Engineer: What surface of this phage protein does the nanobody cover?

Analyst: A largely acidic patch, made mostly of loops beside a short stretch of strand. The structures and binding effects discussed here are all computed, and none is a measurement.

Engineer: Here is the target: MKHKLLKIANDLNTLIIYSKENVECSFETGVCEDEVILFFHHYSDEYNTEVKNILFAEYHTSEALHDKFELAKKVIKGECLIDE

And the starting nanobody: QVQLVESGGGLVQAGGSLRLSCAASGRISSKHNKGWFRQAPGKEREFVAAIIMRRGRTYYADSVKGRFTISRDNAKNTVYLQMNSLKPEDTAVYYCAARKPGVLGREQPESYSYWGQGTQVTVSS

Where do they meet?

Analyst: Numbering runs sequentially along each chain, with no antibody scheme. The binder's CDR1 touches target E46, and CDR2 lies by target D45, E46, N48, L81 and E84. CDR3 spans target E21, N22, E24, H42, D45, E46, G78, C80 and L81. Each variant is compared with its parent, the best design so far, and all mutations are on the binder.

Engineer: Is predicted binding diminished in the N33->Y + P101->N variant?

Analyst: Yes, diminished. In the parent, N33 in CDR1 hydrogen-bonds to target E46, and P101 in CDR3 rests against target C80 and L81. The variant has no reliable placement, and neither mutation can be blamed individually.

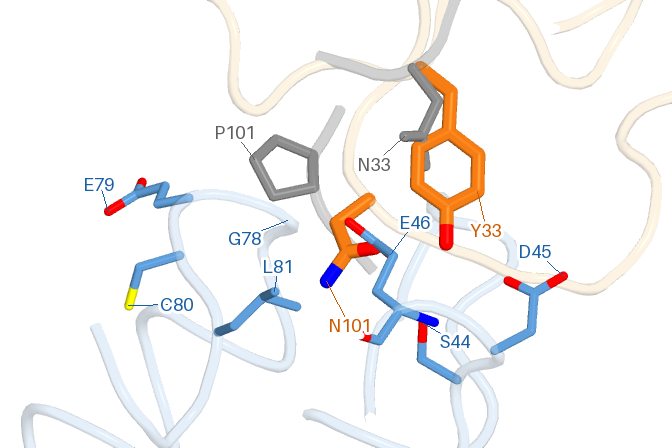
N33->Y + P101->N overlaid on the parent's pose near target E46, C80 and L81, with old side chains gray, new ones orange and target residues blue. Here and below, any dashes link polar atoms that lie close in one sampled model; the text follows the consensus of the predictions, so the two can differ.

Engineer: Would P101->R alone be a step backward?

Analyst: Yes, predicted binding worsens sharply, with no dependable pose. A long, charged side chain probably suits target C80 and L81 poorly, and the loop loses proline's rigidity.

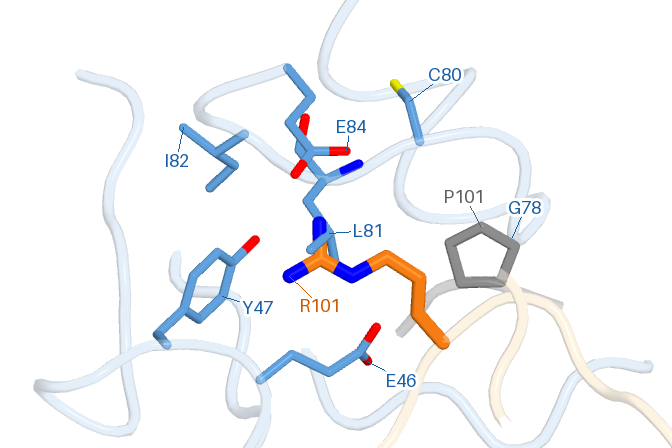
P101->R overlaid on the parent's pose near target C80, L81 and E84.

Engineer: Any binding penalty from S113->R?

Analyst: None predicted, and no bonus either. This CDR3 serine only grazes target E21, whereas arginine forms a salt bridge to it, and binder K100 gains a hydrogen bond to the target's K77 backbone. K100 already pairs with E21, so a second charge may add little. The parent stays.

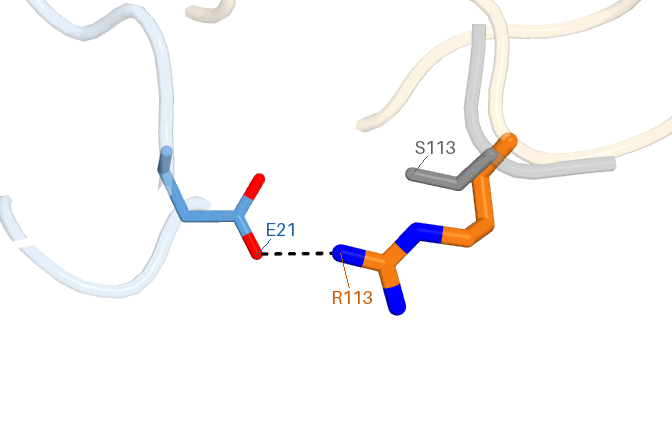
S113->R beside target E21.

Engineer: Assume P101->W were introduced. Is binding predicted to drop?

Analyst: Yes, steeply. Proline's snug contact with target C80 and L81 gives way to an uncertain pose. Tryptophan is hydrophobic too, so that property alone seems insufficient.

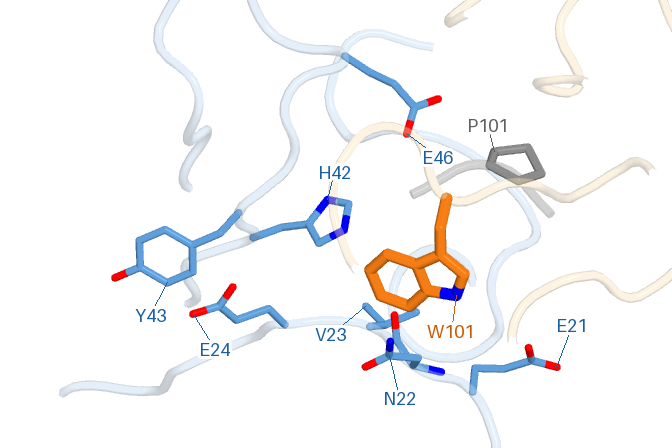
P101->W overlaid on the parent's pose near target N22, H42 and E46.

Engineer: Is binding diminished in the V103->N variant?

Analyst: No, it is predicted to be about the same. Both CDR3 side chains lean on target N22, and asparagine adds a hydrogen bond to its backbone, perhaps just repaying the cost of shedding water. Valine stays.

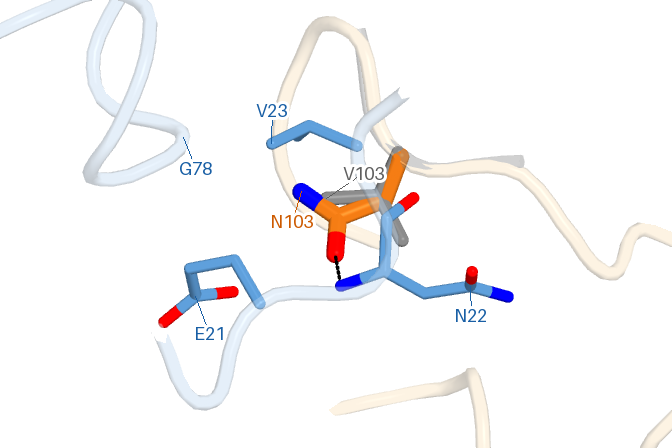
V103->N beside target N22 and V23.

Engineer: Would P101->Y be a step backward?

Analyst: Yes, a large one in the predictions, again without a trustworthy pose. Arginine, tryptophan and tyrosine are all bigger and lack proline's backbone ring, so the spot by target C80 probably needs compactness, rigidity or both.

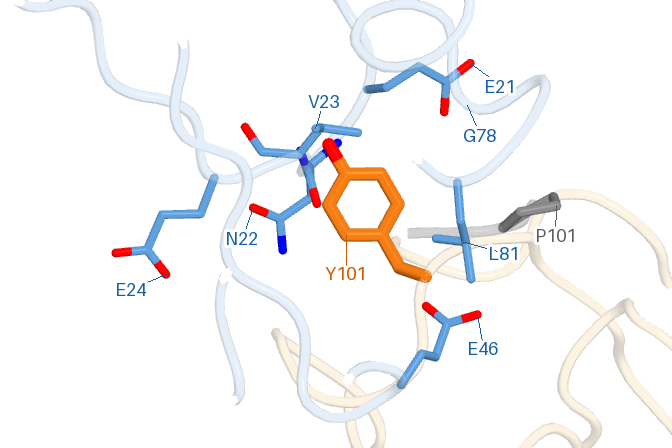
P101->Y overlaid on the parent's pose near target E46, G78 and L81.

Engineer: Any penalty from L104->T?

Analyst: None; it's a predicted bonus, and this becomes the parent. The CDR3 backbone keeps its hydrogen bonds to target N22, while the side chain shifts from target E24 to N22. Binder Y59 and S111 gain hydrogen bonds to target D45 and N22 respectively, though P101 leaves target L81. A small polar residue plausibly suits this polar edge better.

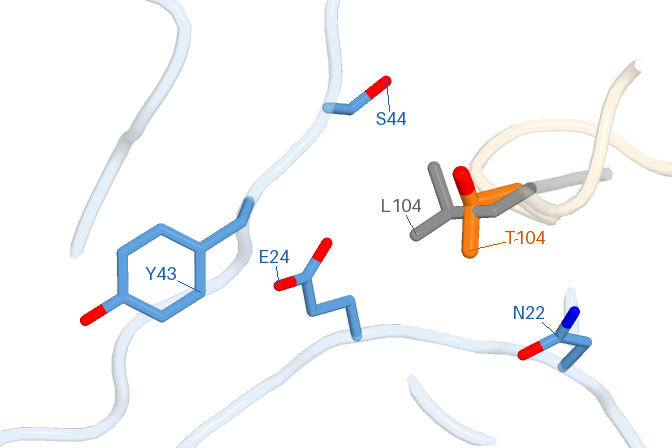
L104->T near target N22 and E24.

Engineer: Assume R55->I were introduced. Is binding predicted to drop?

Analyst: Yes, it is. This CDR2 arginine hydrogen-bonds to the target's D45 backbone and lies against E46. Isoleucine only brushes that loop, and neighboring binder R54 loses its packing on target E46 and L81. A greasy, branched residue may fit poorly here.

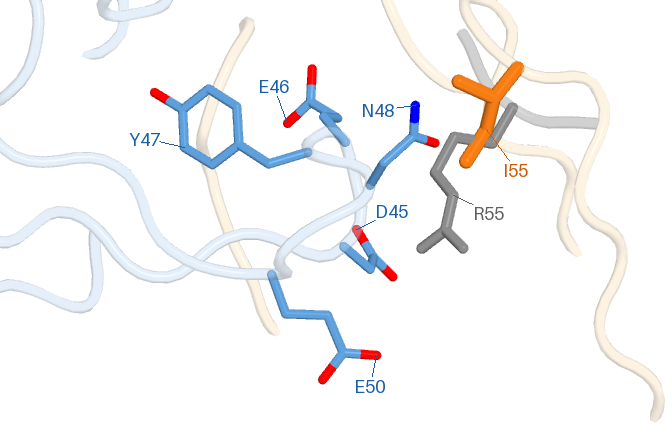
R55->I near target D45, E46 and N48.

Engineer: Is binding diminished in the R54->V variant?

Analyst: Yes, diminished in the model. In this parent, R54 lies against target E46 and L81 and forms a salt bridge with D83. Valine keeps only the E46 contact, probably lacking the reach and charge for more. Binder R55 and Y59 also lose their hydrogen bonds to target D45.

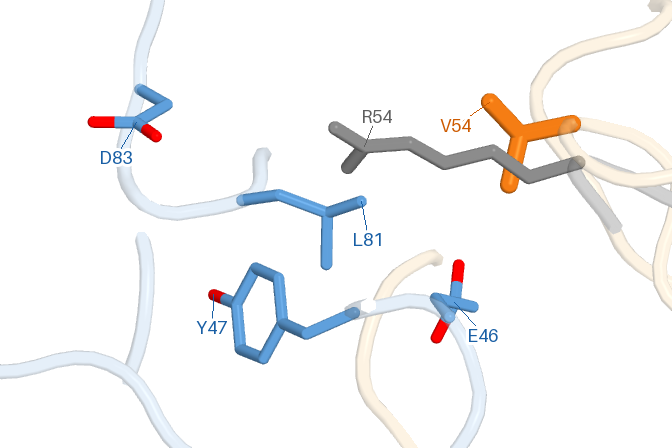
R54->V near target E46, L81 and D83.

Engineer: Would N33->L + R57->N be a step backward?

Analyst: No, a predicted step forward, and both are carried on. Position 33 trades its hydrogen bond to target E46 for a glancing touch, and position 57 in CDR2 gives up a salt bridge with target E50. The Y59 and S111 hydrogen bonds go too. However, binder R99 now forms salt bridges with target D45 and E46, and binder K31 meets target E84. The new charge pairing may outweigh the losses, but neither mutation can be credited alone.

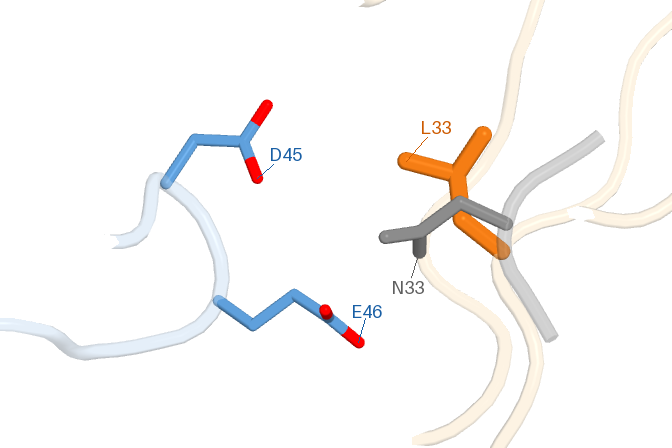
The N33->L half of the pair, beside target D45 and E46.

Engineer: Any penalty from K34->R?

Analyst: None predicted, and no bonus either. Neither residue at this CDR1 position makes lasting contact with the target. Binder K31 slips off target E84 at no apparent cost, and the parent stays.

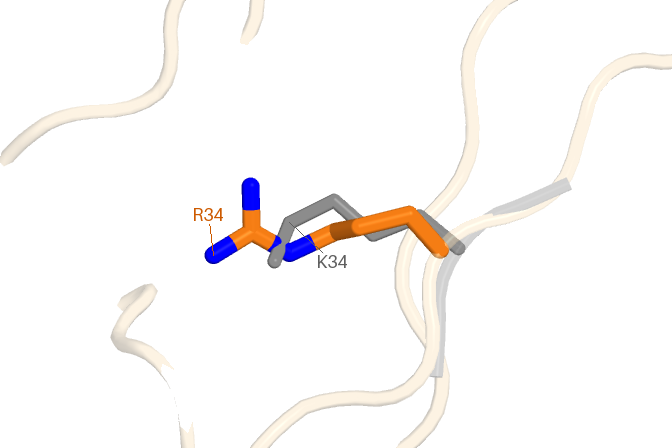
K34->R, with no target residue close enough to draw.

Engineer: Assume K100->Y were introduced. Is binding predicted to drop?

Analyst: Yes, heavily, and the pose becomes uncertain. This CDR3 lysine lies along target E21 and G78, forming a salt bridge with E21. Tyrosine removes the charge and adds bulk, either of which could matter.

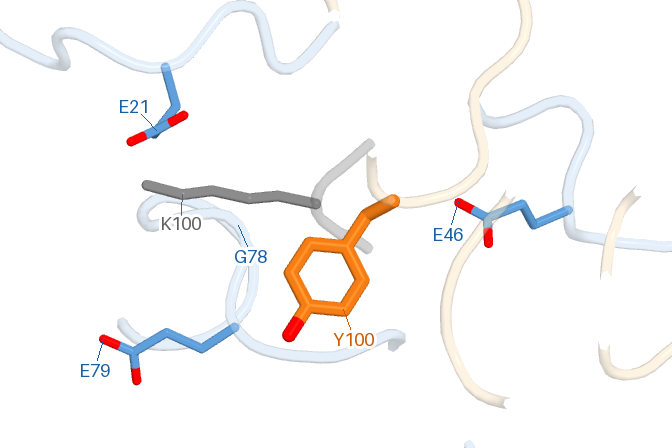
K100->Y overlaid on the parent's pose near target E21 and G78.

Engineer: Is binding diminished in the R99->A variant?

Analyst: Yes, greatly diminished in the prediction, with no convincing placement. Alanine cannot replace this CDR3 arginine's salt bridges to target D45 and E46, which suggests they anchor the current parent.

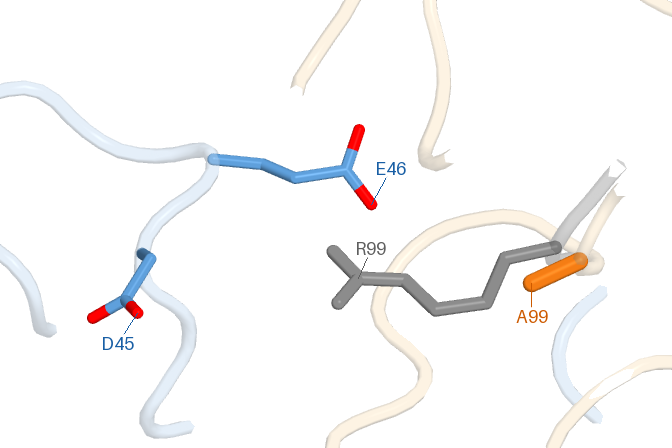
R99->A near target D45 and E46.

Engineer: Would G102->Y be a step backward?

Analyst: Yes, predicted binding worsens severely, and no pose is reliable. This CDR3 glycine hydrogen-bonds through its backbone to target H42 and E46. So close an approach probably leaves no room for a ring.

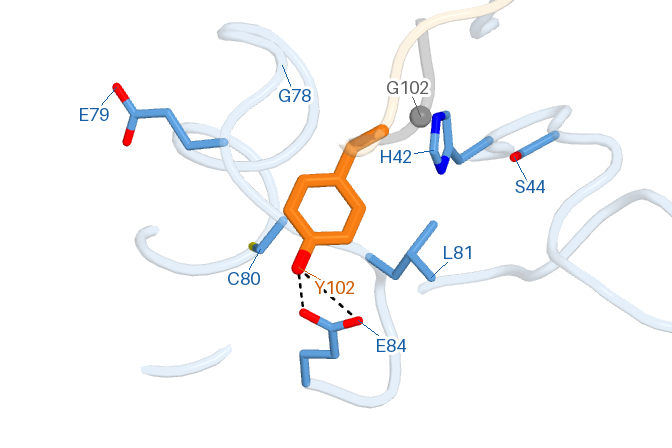
G102->Y near target H42, S44 and C80.

Engineer: Any penalty from R55->N?

Analyst: None; it's a predicted bonus, giving a new parent. Here arginine hydrogen-bonds to and rests on target N48, while asparagine scarcely reaches it, so the contacts don't explain the gain. Isoleucine fared worse at this position, which may reflect a preference for polarity, though it had a different parent.

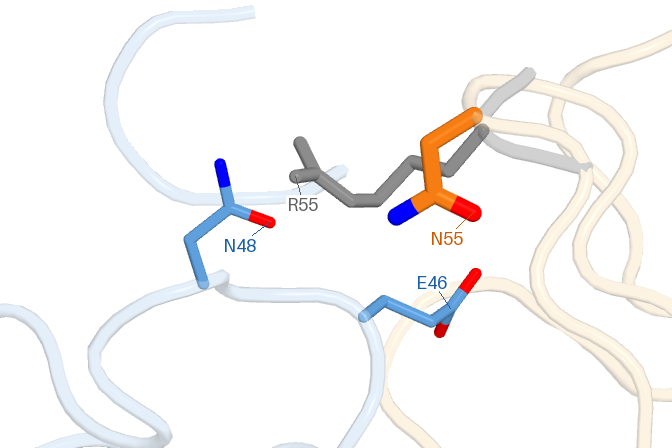
R55->N near target E46 and N48.

Engineer: Assume R54->N were introduced. Is binding predicted to drop?

Analyst: Yes, it's predicted to drop. The salt bridge to target E84 disappears, and asparagine only skims target E46 and N48, although binder I52 gains contact with target D45. As with valine, a short, neutral residue apparently cannot stand in for arginine.

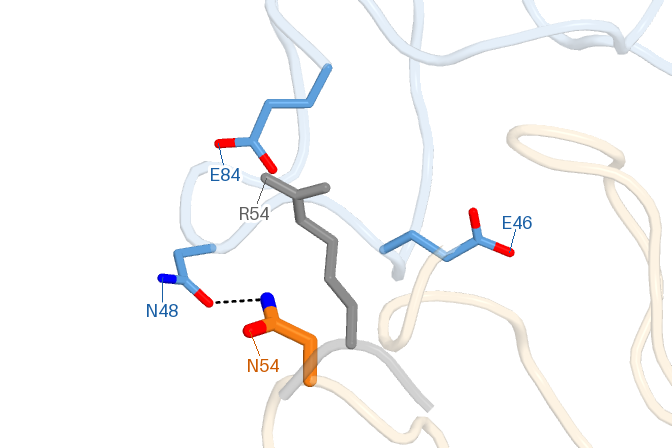
R54->N near target E46, N48 and E84.

Engineer: Which design comes out best?

Analyst: The one carrying N33->L + R55->N + R57->N + L104->T. It is predicted to bind far better than the start, with moderate confidence in the modelled interface.

Its sequence is: QVQLVESGGGLVQAGGSLRLSCAASGRISSKHLKGWFRQAPGKEREFVAAIIMRNGNTYYADSVKGRFTISRDNAKNTVYLQMNSLKPEDTAVYYCAARKPGVTGREQPESYSYWGQGTQVTVSS

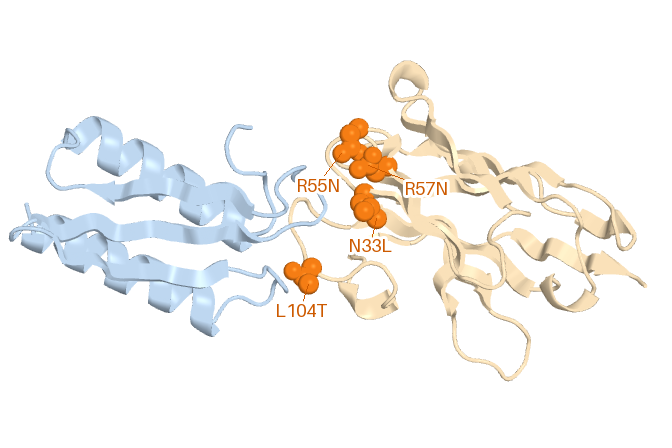
The final complex, with the target pale blue, the binder pale orange and the side chains that differ from the start as orange spheres.

Engineer: What does this target want from a binder?

Analyst: The predictions favor long, positive side chains at particular acids: binder R99 at target D45 and E46, K100 at E21, and R54 at E84. Binder R106 also pairs with target D45, and I52 rests on target E46, though neither is varied.

They also favor a compact CDR3 tip, with P101 against target G78, E79 and C80, and G102 bringing its backbone to target H42 and E46. Beside target N22, position 103 accepts valine or asparagine, and 104 prefers threonine to leucine. Asparagine is favored at 55, and L33 with N57 as a pair.

The changes to avoid are aromatic rings at 100 through 102, arginine at 101, isoleucine at 55, and loss of the positive charge at 54, 99 or 100. An extra salt bridge or hydrogen bond, as at 113 or 103, need not improve predicted binding.